Mutating a minibinder against an ABM domain-containing protein

The target was an ABM domain-containing protein from Actinomycetes.

Target sequence: MSTSQQIRGTARITIHEGRLEEFRRLAARCVEIVRAEEPGTLEYAFYLDADGTHWLVHERYRDSAAGLEHMDNIGALMEELSQVCTMTGEVCGTPSPELRAALEAGGVTVYEPADSAW

Starting binder sequence: MSEEEEEEREEFREAAYRIVREFFRKRHPRMSDELVERLIRRFYRLAERGLGYEFAIQFYRLMRRLEEEVEEER

This is the structural model for those sequences.
Amino acid sequence: MSTSQQIRGTARITIHEGRLEEFRRLAARCVEIVRAEEPGTLEYAFYLDADGTHWLVHERYRDSAAGLEHMDNIGALMEELSQVCTMTGEVCGTPSPELRAALEAGGVTVYEPADSAW
Amino acid sequence: MSEEEEEEREEFREAAYRIVREFFRKRHPRMSDELVERLIRRFYRLAERGLGYEFAIQFYRLMRRLEEEVEEER
């Protein structure tokens, strides 16, 4: 099974003071959407530090179309999330032109595949 | 506002201008200058909250919505 089309992303999240509970509720809604509607999202996993102030989300999409579908599905929730946290990140893979343009517009660095020990 | 912060805001503005000009003009060549300026202003306001995934997502959603509106007018 080729993974050459897969898009990996990491989101780094800083929770605004006093907003952890609201962030958790919004994040849970994102997870529900991914589970129900996104068979092309292969990984969508949240991790947190000891006090829950900094979170990481690891994302993996079957291809660029799946990544764009995810962007479309969670857009409204992302607007709400922007009120309770700051989110940055990086993407690994070779995105389609449409996906690359969106990522570059947001200042999300895209790293192309190089070598791997598989 | 520090000099570094002001320089970053200018870079955001220039990126937004280039993106709007390159994508929307190329895909919708009859888009009016007035609409282009409104899109630039919207992207600039988004950039004030910081770049990152939210900006990328909202840019994509605006692109898709605009393309749907153009298709409906044909």

All structures and binding effects here were predicted from modelled interfaces, and none was measured.

1. Think of L to E at position 35, in the binder's second helix, as a predicted downgrade to binding. Neither the starting design nor this variant could be placed reliably on the target, so no contact explained the difference. The starting design remained the baseline.

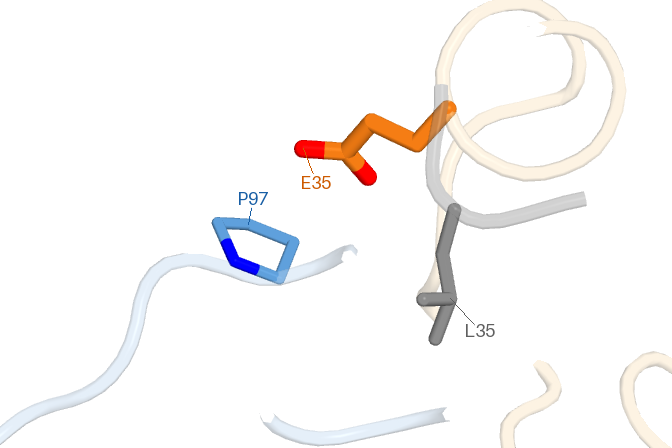
L to E at position 35 near target P97, with the old binder overlaid on the new pose; close-ups show old side chains in gray, new ones in orange and target residues in blue. Only one of the repeated predictions is pictured each time, with dashes for its possible hydrogen bonds; the text follows the consensus of the predictions, so the two can differ.

2. A to V at position 56 with R to Y at position 64 likely disfavored complex formation, according to the prediction. Both mutations added hydrophobic character to the third helix, but the binder's placement remained too uncertain to interpret, and both were dropped.

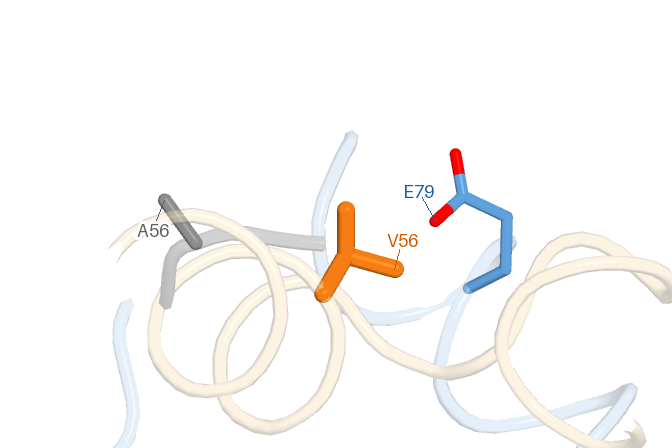
A to V at position 56 near target E79, with the old binder overlaid on the new pose.

3. The variant with F to Y at position 23 and L to P at position 51 was predicted to bind better, and became the baseline. A credible pose emerged, with Y23 in the first helix grazing target E98 and A101, and P51 in a loop brushing target G106 and G107. Proline may have stiffened that loop, though neither mutation was tried alone.

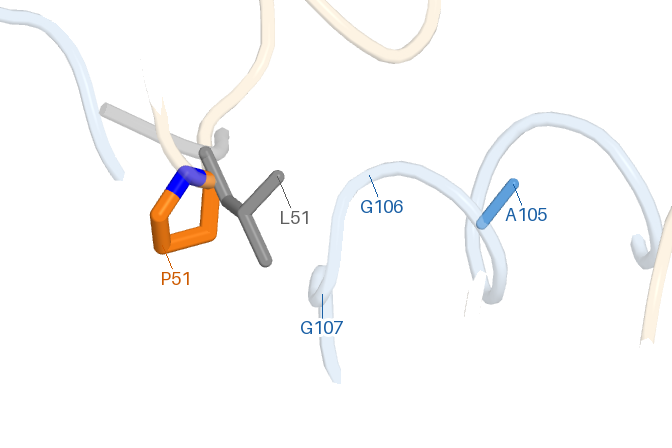
L to P at position 51, beside target A105, G106 and G107.

4. P to H at position 51 came out as a predicted downgrade, and the pose became uncertain again. Since proline had only light contact with target G106 and G107, its value plausibly lay in restricting the backbone, which histidine cannot do to the same degree. P51 stayed.

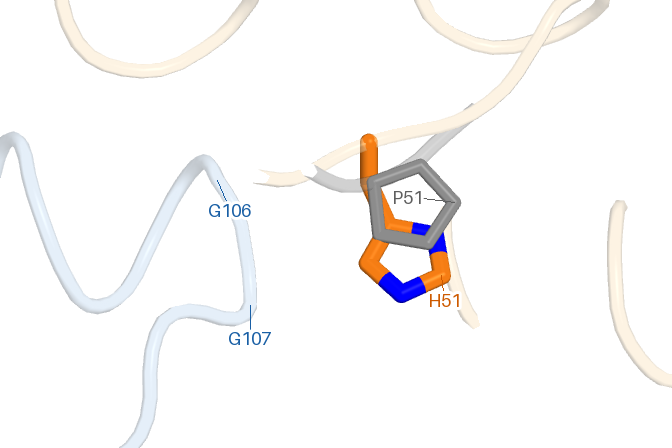
P to H at position 51, beside target G106 and G107.

5. A to L at position 56 with R to Q at position 64 was predicted to strongly disfavor complex formation, and left no dependable pose. A56 had rested lightly against target M71, A102, L103 and G106, where leucine may not have fitted. Neutral glutamine also could not replace R64's salt bridge to target D72.

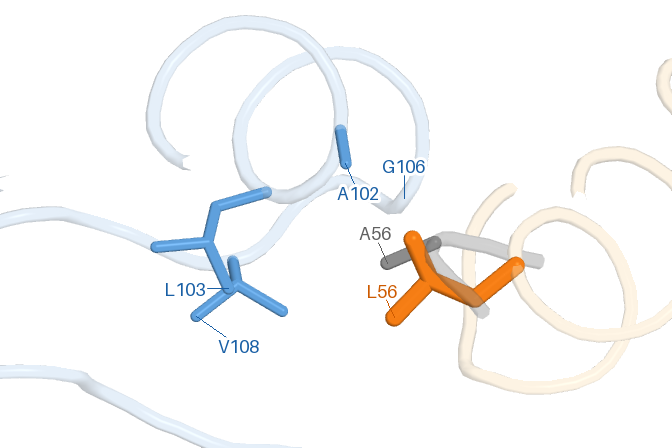
A to L at position 56, among target A102, L103, G106 and V108.

6. The variant with F to Q at position 12 and R to K at position 64 probably bound worse, by prediction, and had no clear placement. F12, in the first helix, had lain against target G106, whose lack of a side chain lets a ring approach the backbone. Lysine kept the charge that had paired with target D72, making the lost ring a plausible but unproven cause.

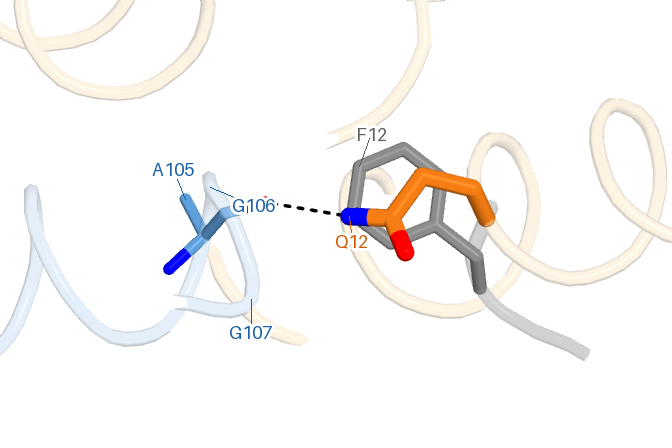
F to Q at position 12, near target A105, G106 and G107.

7. Think of E to R at position 54 with R to H at position 61 as a large predicted downgrade. E54 had leaned on target M78 and S82, while R61 had hydrogen-bonded to the backbone of target G75. One mutation reversed a charge and the other shortened a hydrogen-bond donor, but without a reliable pose their effects could not be separated.

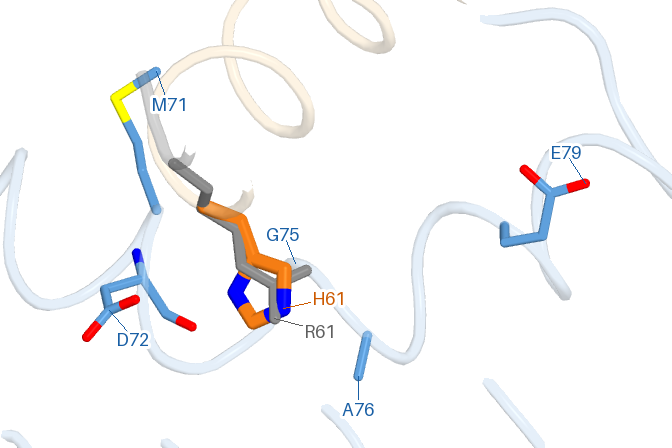
R to H at position 61, near target D72, G75 and E79.

8. E to W at position 54 with Y to N at position 60 was expected to disfavor complex formation, and the pose became doubtful. Y60 had covered target L68, M71 and E98, a partly hydrophobic patch that small, polar asparagine may have left exposed. Tryptophan also brought considerable bulk to the position facing target M78 and S82.

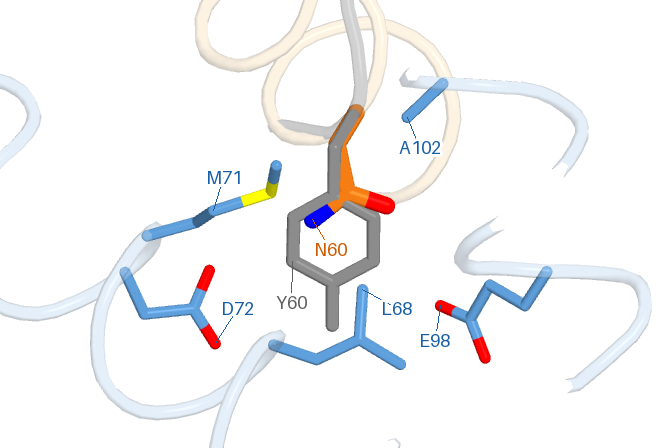
Y to N at position 60, near target L68, M71 and E98.

9. The variant with E to D at position 54 and A to K at position 56 was predicted to bind far worse, with no settled pose. Aspartate kept the charge but shortened the reach toward target M78. Lysine put a long, charged chain where alanine had faced nonpolar target residues, which could be costly to bury.

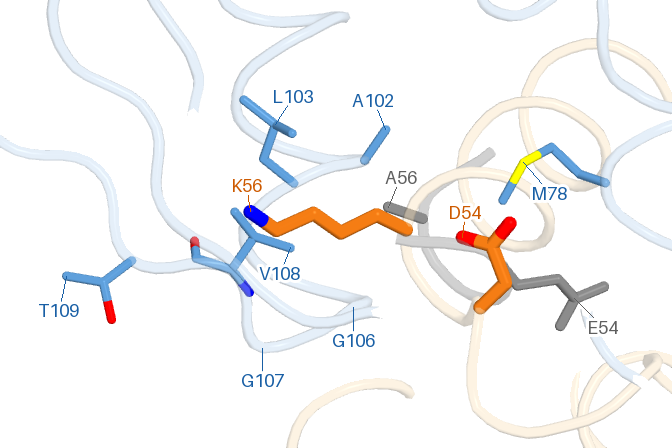
E to D at position 54 and A to K at position 56, overlaid on the baseline pose near target M78, A102 and L103.

10. A to G at position 56 with R to E at position 64 was a large downgrade in predicted binding, and the placement was unreliable. Glycine removed the methyl group near target L103 and tends to loosen helices. Glutamate put a negative charge where arginine had paired with target D72, so repulsion may have contributed.

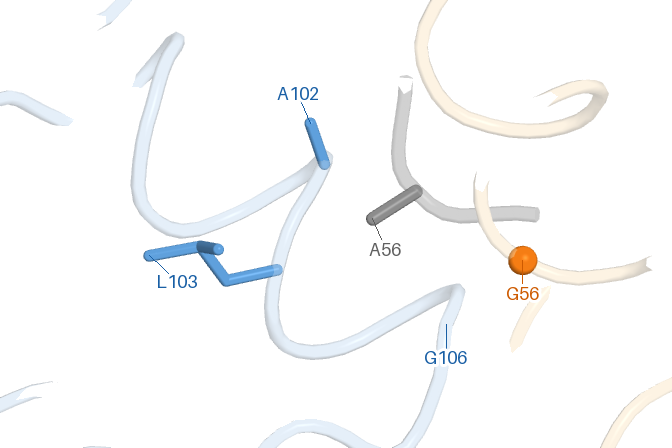
A to G at position 56, overlaid on the baseline pose near target A102, L103 and G106.

11. A to W at position 16 with R to T at position 61 likely disfavored complex formation in the model, which found no convincing pose. A16, in the first helix, had just reached target A105, perhaps leaving little room for tryptophan. Threonine was probably too short to reproduce arginine's bond to the target G75 backbone.

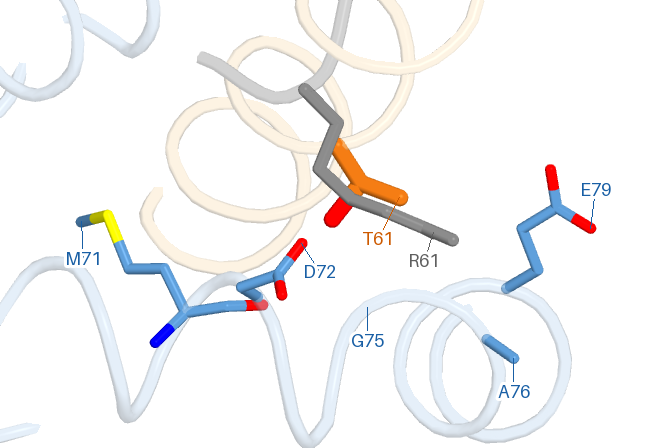
R to T at position 61, near target D72, G75 and E79.

12. The variant with I to F at position 19 and Y to L at position 53 was predicted to bind about equally, so the baseline stood. In the first helix, F19 kept contact with target A105 and traded target E104 for A101. In the third, L53 still lay against the target's strands at A11, T88 and G89, but lost tyrosine's hydrogen bonds to the target backbone at T10, M87 and E90. Either those bonds were dispensable here or F19 compensated.

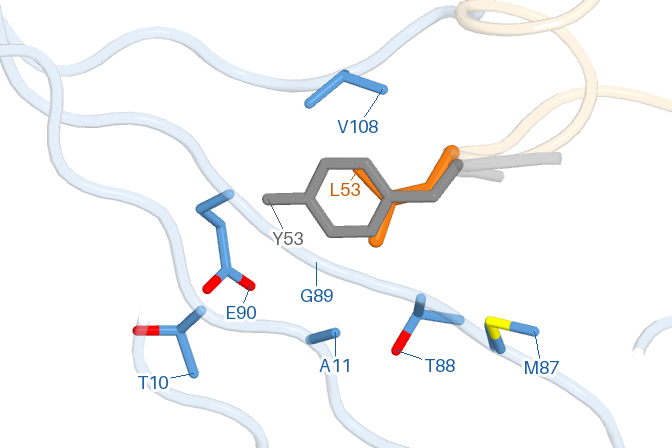
Y to L at position 53, against target T10, A11 and M87 through E90.

13. Think of F to R at position 55, in the third helix, as a large predicted upgrade, which set a new baseline. Phenylalanine had simply rested on target A105 and G106. Arginine kept the G106 contact and added a hydrogen bond to the A105 backbone. Exposed carbonyls at the end of a helix suit a positively charged donor, which may explain the gain. Binder R18 also formed a salt bridge with target E104.

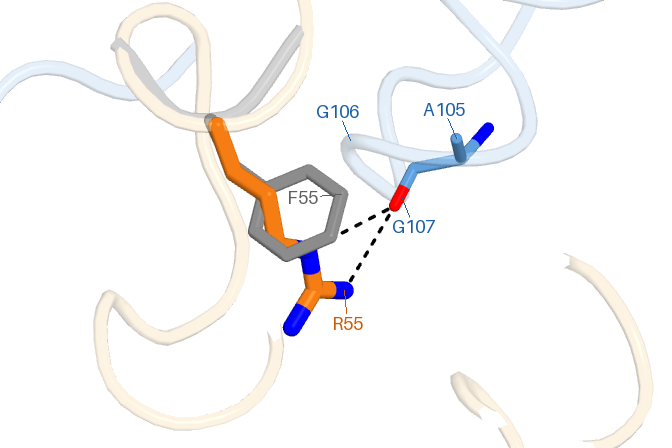
F to R at position 55, beside target A105, G106 and G107.

14. I to W at position 19 with A to Q at position 56 was predicted to strongly disfavor complex formation, and no trustworthy pose remained. I19 had fitted against target A101, E104 and A105. Phenylalanine had seemed tolerable there, but tryptophan may have been too large, or glutamine may have crowded the space beside target L103.

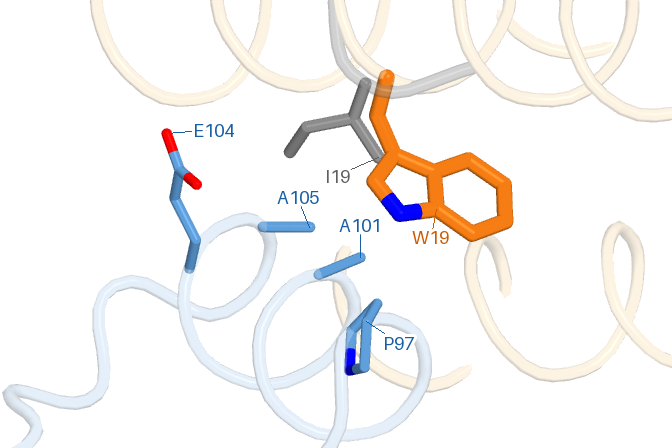
I to W at position 19, overlaid on the baseline pose near target A101, E104 and A105.

15. The variant with Q to E at position 58 and Y to H at position 60 probably bound better, as modelled, and became the baseline. H60 kept tyrosine's contacts with target L68 and M71 and added a hydrogen bond to target D72. E58 gave up glutamine's bond to the target G75 backbone and sat near the like-charged target E79, while binder R18 lost its salt bridge. Histidine therefore looked the likelier source of the gain, though it was not tested alone.

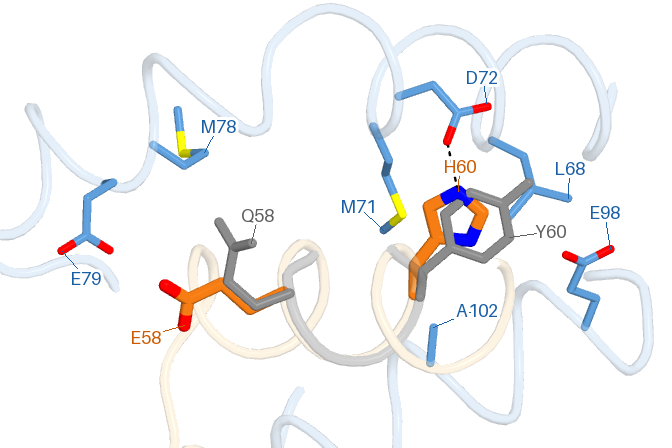
Q to E at position 58 and Y to H at position 60, near target L68, M71, D72 and E79.

16. Y to F at position 53 with I to T at position 57 amounted to a large predicted downgrade. F53 stayed on the target's strands but lost tyrosine's hydrogen bond to target E59 and the backbone bond with target M87. I57, in the third helix, had spanned target M71 and M78, whereas the smaller, more polar threonine reached only M71. Both losses could have mattered.

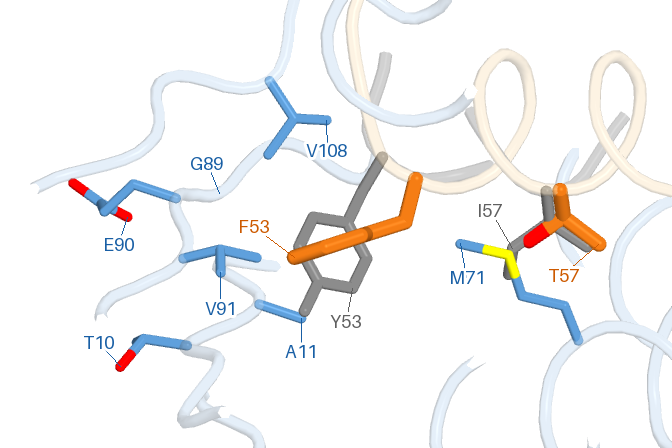
Y to F at position 53 and I to T at position 57, near target T10, A11, M71 and G89.

17. R to F at position 21 with Y to F at position 53 likely disfavored complex formation, the model indicated. Position 21, in the first helix, had no lasting target contact with either residue. F53 again lacked the bonds to target E59 and M87, suggesting that tyrosine helped in this baseline, although an indirect effect of F21 remained possible. The milder loss than in variant 16 hinted that I57 mattered too.

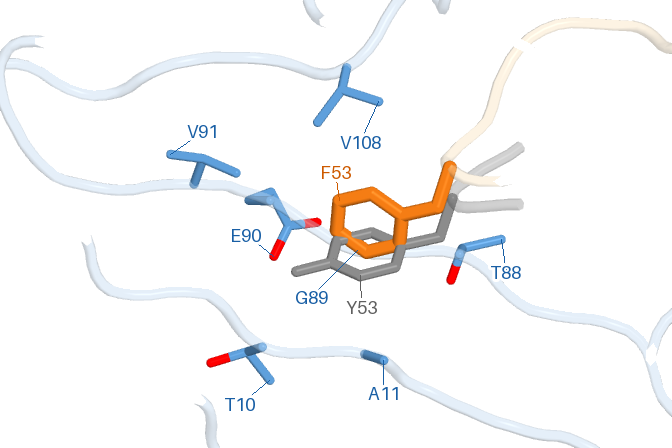
Y to F at position 53, against target A11, T88, G89 and V91.

18. The variant with F to E at position 12 and R to K at position 64 was predicted to bind far worse. K64 preserved the salt bridge to target D72, but E12 had no stable contact in place of the ring on target G106. Binder A16 and I19 also lost contact with target A105 and A101, respectively, suggesting that F12 had helped seat the first helix.

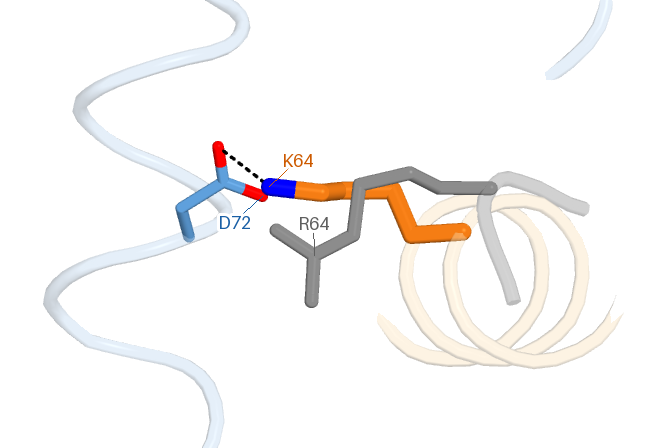
R to K at position 64, beside target D72.

19. Think of F to G at position 12 with E to L at position 58 as a large predicted downgrade. Glycine left nothing to rest on target G106. L58 removed the like-charge pairing with target E79 but only skimmed target G75 and M78. Any relief was apparently outweighed, and the missing F12 ring was again a plausible cause.

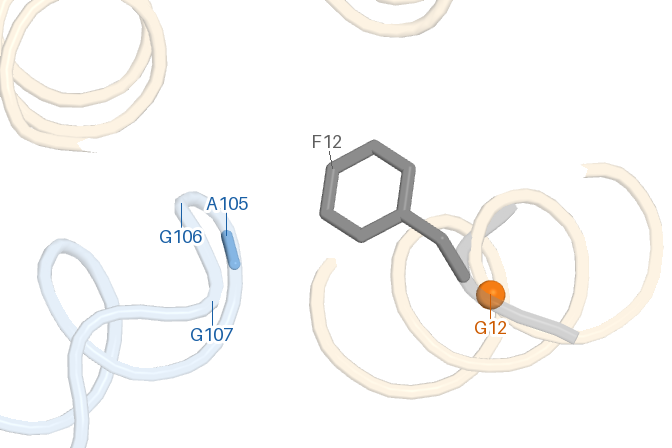
F to G at position 12, near target A105, G106 and G107.

The best design overall was variant 15, which carried Y23, P51, R55, E58 and H60. It had a confidently modelled interface and was predicted to bind far better than the start.

Final binder sequence: MSEEEEEEREEFREAAYRIVREYFRKRHPRMSDELVERLIRRFYRLAERGPGYERAIEFHRLMRRLEEEVEEER

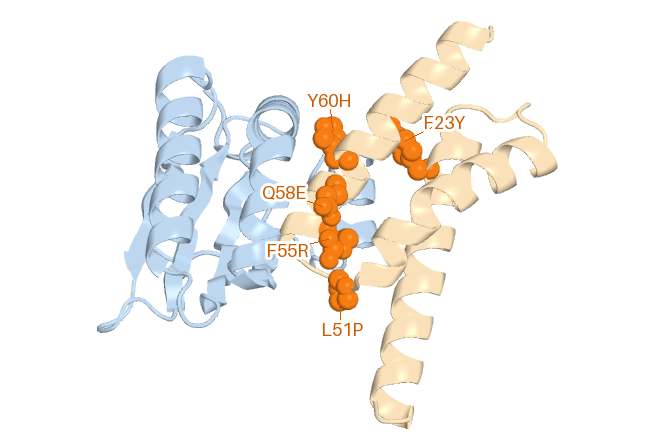
The whole final complex, with the target in pale blue, the binder in pale orange and side chains that differ from the start as orange spheres.

The predictions favored a binder whose third helix carried most of the interface. Y53 lay on the target's strands and hydrogen-bonded to target E59, small A56 fitted against target L103, and hydrophobic I57 spanned target M71 and M78. Around target D72, they favored hydrogen-bond donors and positive charge, supplied by H60, R61 and R64.

Along target A101 to G106, the predictions favored nonpolar packing from binder F12, A16, I19 and Y23. The clearest preferences, each isolated by a single mutation, were arginine over phenylalanine at position 55 and proline over histidine at position 51, both near target G106.

The predictions argued against removing the ring at position 12, replacing A56, shortening R61, introducing tryptophan at position 16 or 19, and giving up the positive charge at position 64. These cautions came from paired mutations, so each remained an inference.